Designing a minibinder for a Daldinia SMP-30 family protein

The surface this binder covers is made mostly of loops, where aromatic rings and prolines lie among charged side chains. It belongs to an SMP-30/Gluconolactonase/LRE-like region domain-containing protein from Daldinia, and the 76-residue minibinder meets it with a helix, several strands and their loops. All structures and outcomes here are model predictions, plausible but untested by experiment.

Target sequence: MSVQSTSLELFAFEEGKTFIENIAVRTDGTLLLSTFENGRLYSLDPNAATPKAELVAEFPGANGITGVVANSSNVFTVTGGDHKPFRFTLGSMKVYTVTFEEPGLPAVVKTVAEVPDAEMLNGIAALPSRPQVVLSADSIKGRIFRIDTSTGAVDVAFSDPALEPNRSVPLGVNGIKIFESHLYFANSAKGFFGRVPIGPDGSKTGDVEIIAHISGDINPNNAYDDFDIARPAGGNPTAYVTAHLNKVYSIDLVTKEQKLFFGGGDSKAVLHPTSVATTKDGKSIYVVTGGFETFGGPAKGQVVEIPI

Starting binder: MEELEEIVKLVKRQANIFMYLKEVKLLSSKKEGGNIIARFRVINFDGNEFEVTVKARKDKDKLDVIIQKFELLEKK

Modelled complex:
Amino acid sequence: MSVQSTSLELFAFEEGKTFIENIAVRTDGTLLLSTFENGRLYSLDPNAATPKAELVAEFPGANGITGVVANSSNVFTVTGGDHKPFRFTLGSMKVYTVTFEEPGLPAVVKTVAEVPDAEMLNGIAALPSRPQVVLSADSIKGRIFRIDTSTGAVDVAFSDPALEPNRSVPLGVNGIKIFESHLYFANSAKGFFGRVPIGPDGSKTGDVEIIAHISGDINPNNAYDDFDIARPAGGNPTAYVTAHLNKVYSIDLVTKEQKLFFGGGDSKAVLHPTSVATTKDGKSIYVVTGGFETFGGPAKGQVVEIPI
Amino acid sequence: MEELEEIVKLVKRQANIFMYLKEVKLLSSKKEGGNIIARFRVINFDGNEFEVTVKARKDKDKLDVIIQKFELLEKK
């Protein structure tokens, strides 16, 4: 039994069609959804009477896209590559921008960098002071790449053992977010949520701090994925962290208290949740999912709104 | 028998996604009430060996498969 019991399924893809990996919210409140099936970016208006996913973009050389983040009100950075579900071919990871120039016109996709040394670019965050520069986590190598999307320059911002996977699970660092001069991250393999201080350029300026650990053993049905940070009711900053199979945890970033916020048990409300975005008014979160109703079953990606 | 084959397929799919499967071998299975308990040996791409136990039951028209155990076995 979960603490929050109210949710609204805004949209779900047809069964067996689409796994939603990540989400970004545009300034007008529409959602951008990254997917693994055919490497497509979709748009969805959560306030429409009947929300529908509309194809926005496909990406040259990618059949799966992972991270999506805003650089500005009309430019988004997307990571992707060529995968056999869900194992990316080494050398295939790329970084793109998607630009929305005018309403009603197609988005403009540009390949801005190739990252052949990355095994799987996953979580992505824009530097607050220079948002054309993004940090992206390589979940398998356990390091943070830095990509300047205006020039195509790529380097490694930093590595740390806390970002690495383990012998059991090949994905370590997963979701990342920048908040109050820290890079926050989930480590799926090691089962913790942490933060590390960073400078304005994304360089590491101090040691990793572990904030919380996932409850129970790590396995395909129990692992952190991506998250977002919000201030529920104007209180302490709180991370809302997805966890497979069907859970969202809340982690108070001041007290470090973790609670099962939503789902768990036999709940089917959020099936294989992958990422979170906060509504612009801060009163809800959107949770996106892979949509596995049963272990290893067909994907039916969802977009679910949950009050916070 | 068909249920067991479906369980093996489901475990293979999840293992490919989660741990870069190299090998899955069914070790044993048994019925307990309305559930099937199945144990597997799983080897990932890096050669690490796991014991995986699942519990499966019918949920309307679909098998519901829950992982009960997922344990890295130490090499000797």

Each variant is built on and compared with the baseline, the best design up to that point. Mutations are always in the binder.

Problem: Is the M19P variant predicted to hold onto the target as well as before?

Solution: Yes, about as well, and the baseline stays. In the helix, Met19 only grazes target Ser168 and Pro170, while proline grazes Phe86 instead. Binder Tyr20 loses target Ile140, but methionine seems to have offered little to lose.

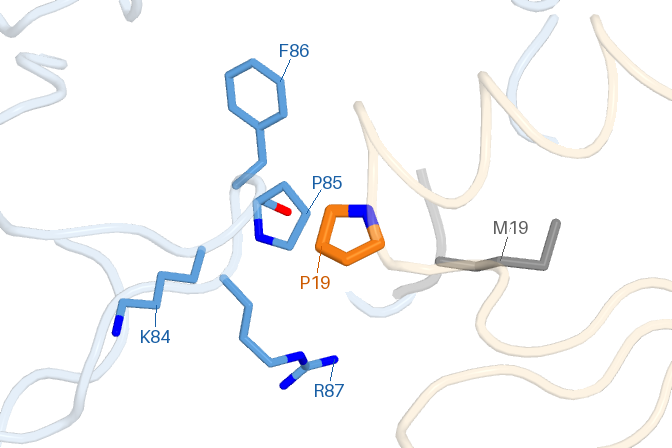
M19P near target Lys84, Pro85, Phe86 and Arg87, with the old binder laid onto the new pose and, as in all close-ups, the old side chain gray, the new orange and the target blue. Throughout, dashed lines are the polar contacts of just the one model drawn; a bond that most other predictions lack is treated as absent in the text.

Problem: Is R13Y/I17V/M19I/K62Y expected to increase affinity?

Solution: Yes, an increase is expected, and this becomes the baseline. In the helix, position 13 trades a hydrogen bond to the target's Gly296 backbone for contact with Phe86, which Val17 also touches, as isoleucine did. Ile19 settles against target Val169 and Pro170. On a strand, position 62 gives up salt bridges to target Glu15 and Glu293 to lie against Lys268 and Gly297, and binder Asp64 now pairs with that lysine. Better nonpolar packing may explain the gain, but no single mutation can be credited.

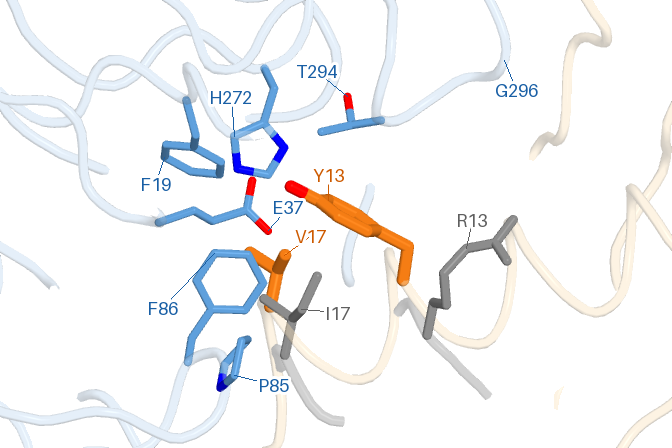
R13Y and I17V with target Phe19, Glu37, Phe86 and Gly296.

Problem: Is L73T likely to harm binding?

Solution: Yes, it is likely very harmful, and it is dropped. Leu73 sits in a binder loop with no lasting target contact, yet with threonine the model finds no reliable pose. The contacts do not explain this.

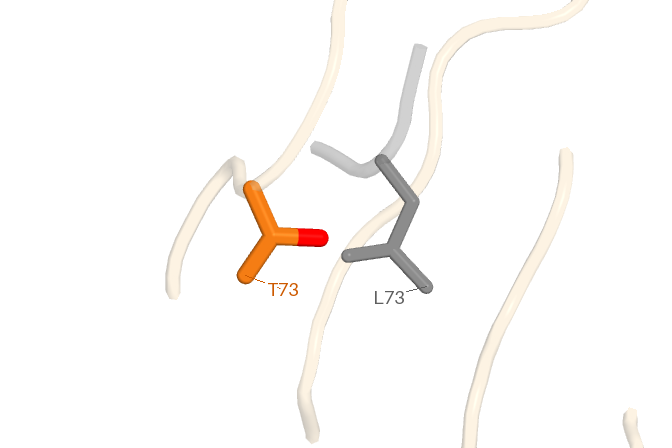
L73T, with no target residue close enough to draw.

Problem: Is binding predicted to be tighter or looser after L10V/A15L/K75V?

Solution: Much tighter, making this the baseline. Helix position 10 goes from resting on target Phe295 to brushing Glu293. Positions 15 in the helix and 75 in a loop, previously without steady contacts, skim target Pro220 and Arg167 respectively. Elsewhere, binder Gln14 gains a hydrogen bond to target Asn221, Lys58 reaches target Phe295, and Tyr62 reaches target Leu271. The mutated residues touch so little that the benefit may be indirect.

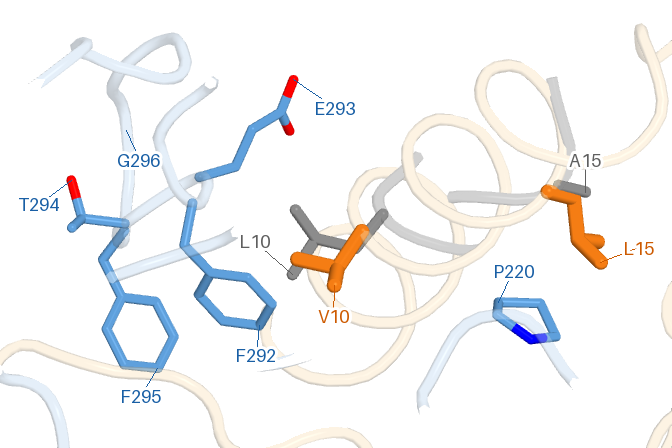
L10V and A15L with target Pro220, Glu293 and Phe295.

Problem: Is the F45Q variant predicted to be a stronger binder?

Solution: Yes, stronger, and it becomes the baseline. Phe45, in a loop, leans on target Arg87, whereas glutamine hardly meets it. Neighbouring binder Asp46 now forms a salt bridge with that arginine, though Val17 loses target His272. Removing the ring plausibly frees the arginine for a charged partner.

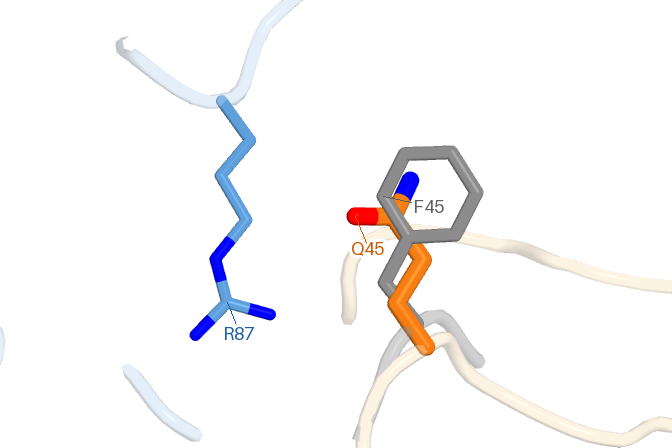
F45Q beside target Arg87.

Problem: Categorise the predicted effect of V17L/Y20R/D46N: affinity-enhancing, affinity-reducing or affinity-neutral.

Solution: Strongly affinity-reducing, so it is discarded. No dependable pose emerges. In the baseline, Val17 touches target Phe19 and Phe86, loop residue Tyr20 nestles among target Phe86, Arg87, Ile140, Pro170 and Leu171, and Asp46 pairs with target Arg87. Adding a positive charge near that arginine while removing its acidic partner could be costly, though the mutations cannot be separated.

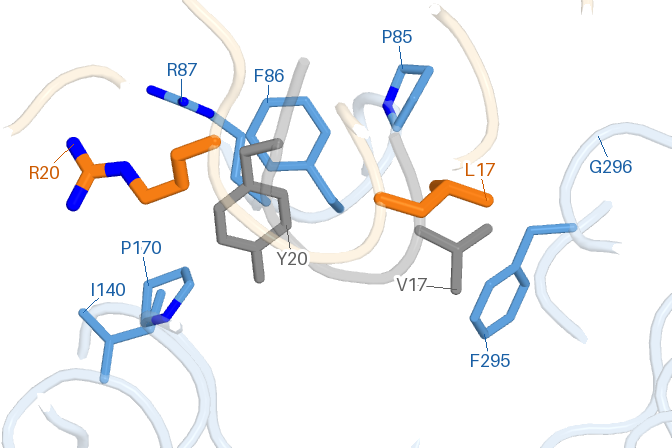
Y20R and V17L with target Phe86, Arg87, Ile140 and Pro170.

Problem: Does the V17A/F18H/F70Q variant hold on as well as the baseline in the model?

Solution: No, far less well, and the baseline stays. The model cannot place it with confidence. Baseline helix residue Phe18 lies against target Val169, Ile218, Asn219, Pro220 and Ala223, and strand residue Phe70 shares Asn219 and Pro220. Making both more polar while shrinking Val17 probably removes too much hydrophobic surface.

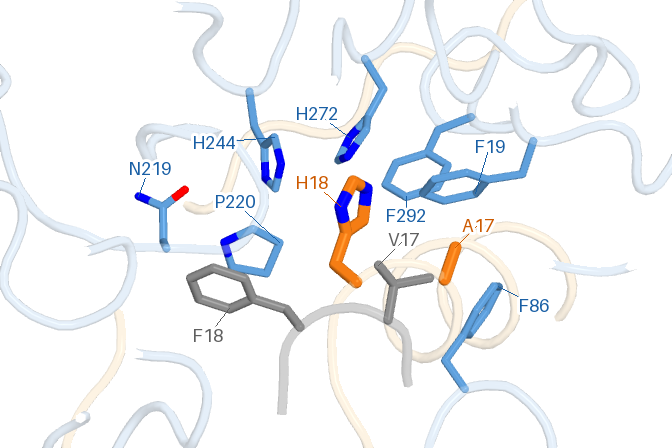
F18H and V17A, laid onto the earlier pose, with target Phe19, Phe86, Asn219 and Pro220.

Problem: Is I67V expected to increase affinity?

Solution: No, little change is expected, and isoleucine stays. Either residue at this strand position contacts target Asn219, Pro220 and Asn221, and hydrogen-bonds to Asn221 through its own backbone. Isoleucine's extra carbon appears dispensable.

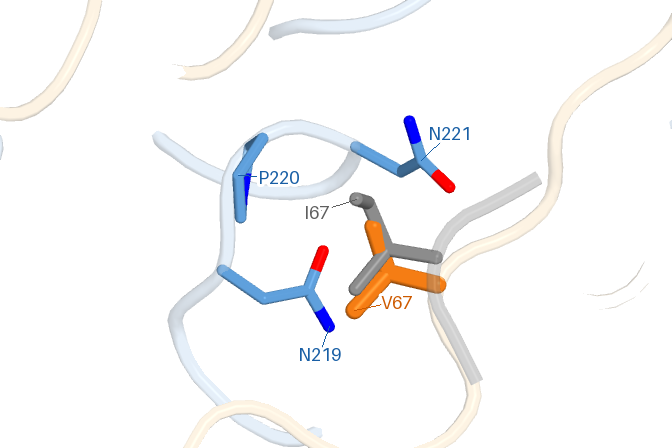
I67V against target Asn219, Pro220 and Asn221.

Problem: Is F18P likely to harm binding?

Solution: Yes, severe harm is likely, and it is not kept. Of the target patch under Phe18, proline retains only Pro220. Binder Tyr13, Asn16 and Ile19 also lose their contacts with target Phe86, Pro85 and Val169 respectively. Proline has a short reach and no backbone NH, so it may both underfill the site and distort the helix here.

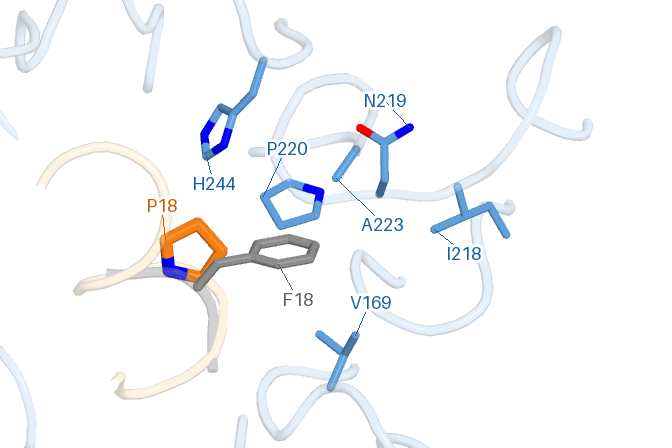
F18P with target Val169, Ile218, Pro220 and Ala223.

Problem: Does the model predict tighter or looser binding after D64Y?

Solution: Neither, really, so aspartate stays. Strand residue Asp64 forms a salt bridge with target Lys268. Tyrosine hydrogen-bonds to that lysine and rests against target Asp266 and Phe295, while binder Asp59 loses its own bridge to Lys268. The new contacts seem to offset the lost charge pairing.

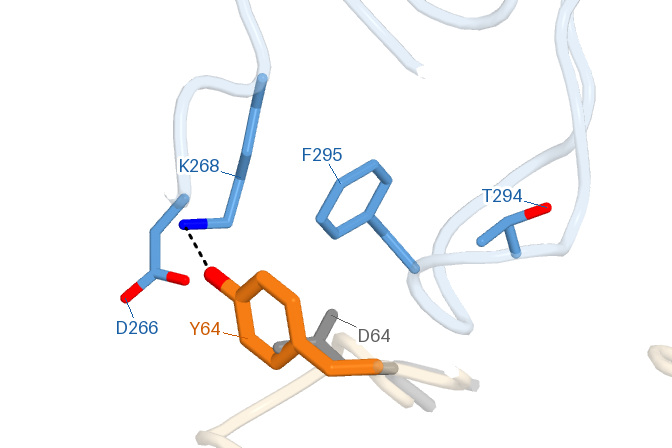
D64Y with target Asp266, Lys268 and Phe295.

Problem: Is the F18Y/L63F/I67W/L72N variant predicted to be a stronger binder?

Solution: No, it is much weaker, and is set aside. No trustworthy pose is found. Baseline Phe18 and Ile67 both meet target Asn219 and Pro220, so enlarging them may crowd that loop. Strand residue Leu63, only lightly touching target Glu293 and Phe295, also grows, and Leu72, against target Arg167 and Ser168, turns polar. Any of these could contribute.

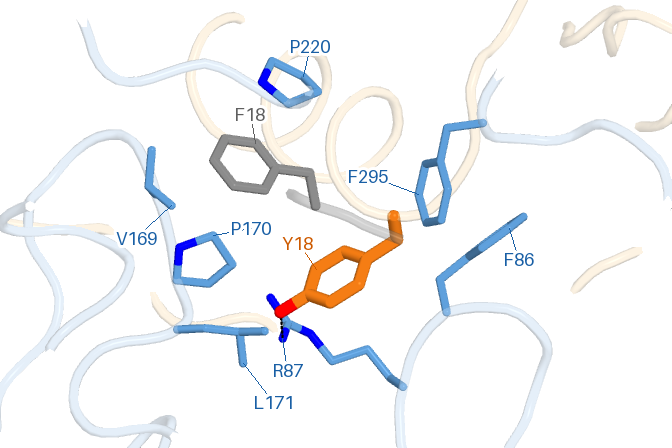
F18Y with target Phe86, Val169, Pro170 and Pro220.

Problem: Is Y20F predicted to be affinity-enhancing, affinity-reducing or affinity-neutral?

Solution: Affinity-neutral, and tyrosine stays. Phenylalanine keeps the same target neighbours, Phe86, Arg87, Ile140, Pro170 and Leu171, although binder Ile19 loses target Val169. The ring apparently does the work, with little help from the hydroxyl.

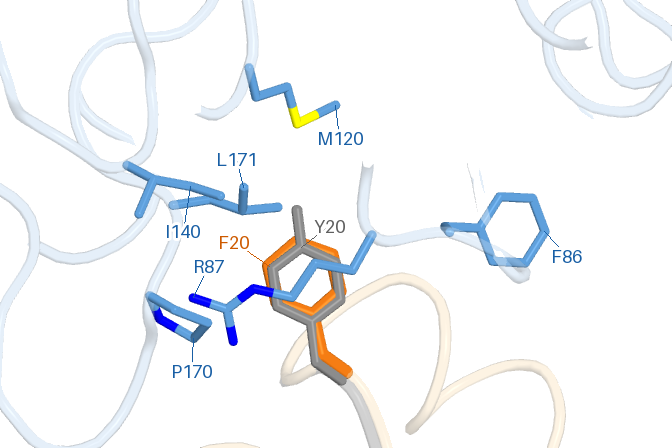
Y20F among target Phe86, Arg87, Ile140, Pro170 and Leu171.

Problem: Is the Y13F/F50M/D59F variant predicted to keep its hold on the target?

Solution: No, it holds far less well, and is dropped. Baseline Tyr13 hydrogen-bonds to target Glu37 and touches Phe86, Phe292 and Ala299. Phenylalanine cannot make that bond and meets only Phe292 and Gly296. On the strand, Met50 keeps Phe50's contact with target Ser168, but Phe59 makes no steady contact, and the salt bridges from both Asp59 and Asp64 to target Lys268 vanish. These losses together are a plausible cause.

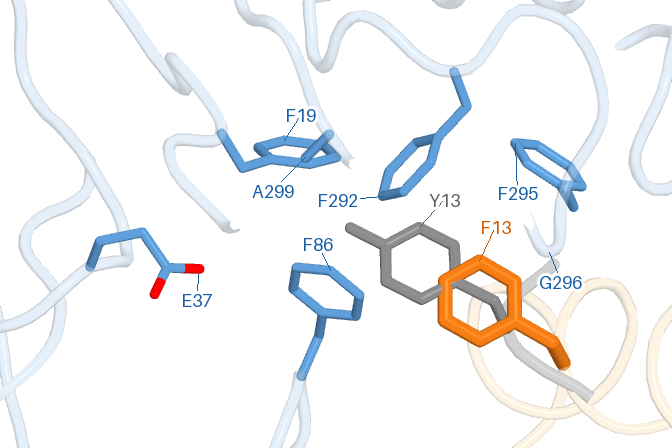
Y13F with target Glu37, Phe86, Phe292, Gly296 and Ala299.

Problem: Is F18L expected to increase affinity?

Solution: No, it is expected to stay about level, and phenylalanine remains. Leucine lets go of target Ile218 and Ala223 but keeps Val169, Asn219 and Pro220. Set beside the proline result, this suggests that a sizeable, helix-friendly hydrophobe is enough, even without a ring.

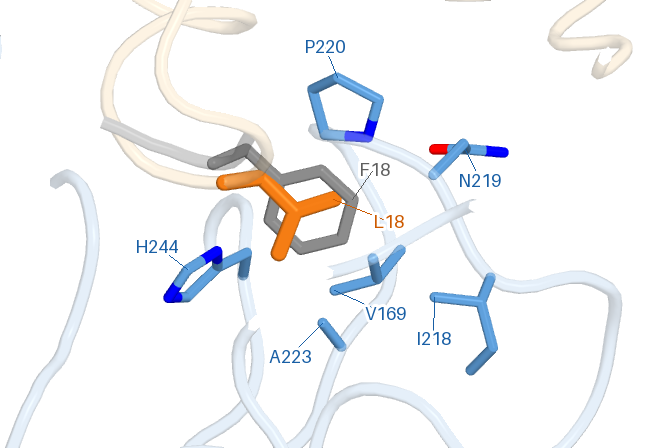
F18L with target Val169, Ile218, Asn219, Pro220 and Ala223.

Problem: Is L63N likely to harm binding?

Solution: Yes, substantial harm is likely, so leucine stays. Leu63 skims target Glu293 and Phe295, and asparagine skims Glu293 and Thr294. Yet the pose shifts, separating binder Tyr13, Asn16 and Phe18 from target Phe86, Pro85 and Ile218 respectively. Leucine's own light contacts hardly explain this; it may support the binder's shape.

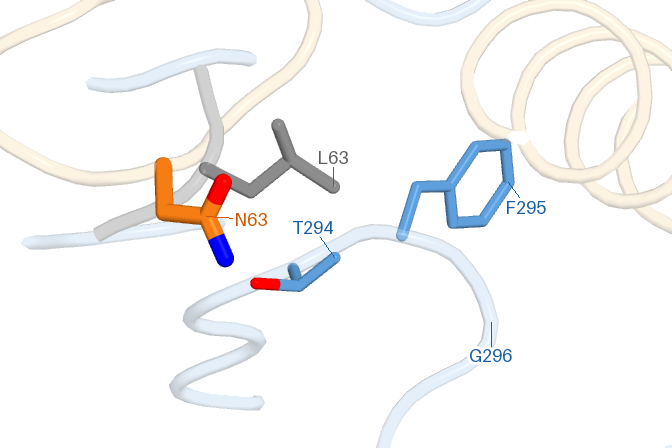
L63N near target Thr294, Phe295 and Gly296.

Problem: Is predicted binding tighter or looser after N16E/D64S/I67V?

Solution: Much looser, and the baseline stands. Helix residue Asn16 hydrogen-bonds to the backbone of target Pro85, whereas glutamate finds no steady partner. Ser64 swaps the bridge to target Lys268 for a hydrogen bond to Glu293, Val67 loses target Asn221, and the binder shifts position. Since I67V alone is neutral, suspicion falls on the other mutations or the combination.

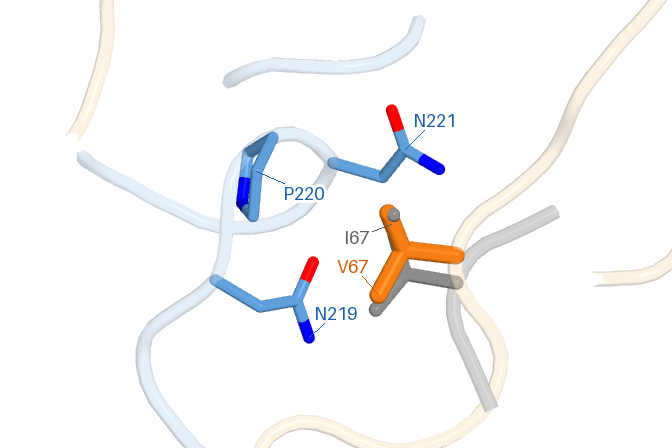
I67V with target Asn219, Pro220 and Asn221.

The best design overall carries L10V/R13Y/A15L/I17V/M19I/F45Q/K62Y/K75V. It is predicted to bind far better than the starting binder, with a confidently modelled interface.

Final binder: MEELEEIVKVVKYQLNVFIYLKEVKLLSSKKEGGNIIARFRVINQDGNEFEVTVKARKDKDYLDVIIQKFELLEVK

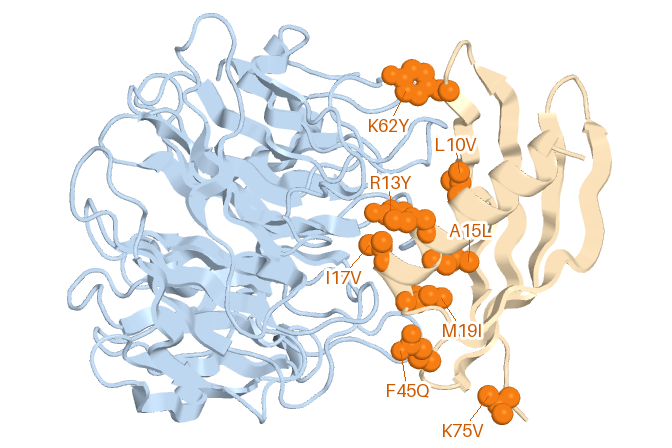
The whole final complex, with the target pale blue, the binder pale orange and side chains that differ from the start as orange spheres.

So what does this target want? The predictions favor hydrophobic side chains across its loops: binder Val17 by target Phe19 and Phe86, Ile19 by Val169 and Pro170, and Phe70 by Pro220. Binder position 18 accepts phenylalanine or leucine, position 20 tyrosine or phenylalanine, and position 67 isoleucine or valine.

Around that packing, the predictions favor well-placed polar partners: binder Tyr13 for target Glu37, Asn16 for the Pro85 backbone, and Asp46 for Arg87, with glutamine preferred to phenylalanine at 45. Target Lys268 pairs with binder Asp59 and Asp64, though tyrosine serves as well at 64. Apart from positions 45 and 64, these polar preferences rest on contacts and combined mutations.

The predictions argue against proline at binder position 18, asparagine at 63 and threonine at 73, the latter two despite little or no target contact. Less certainly, they discourage a positive charge at 20 and making the side chains around target Pro220 bulkier or more polar together.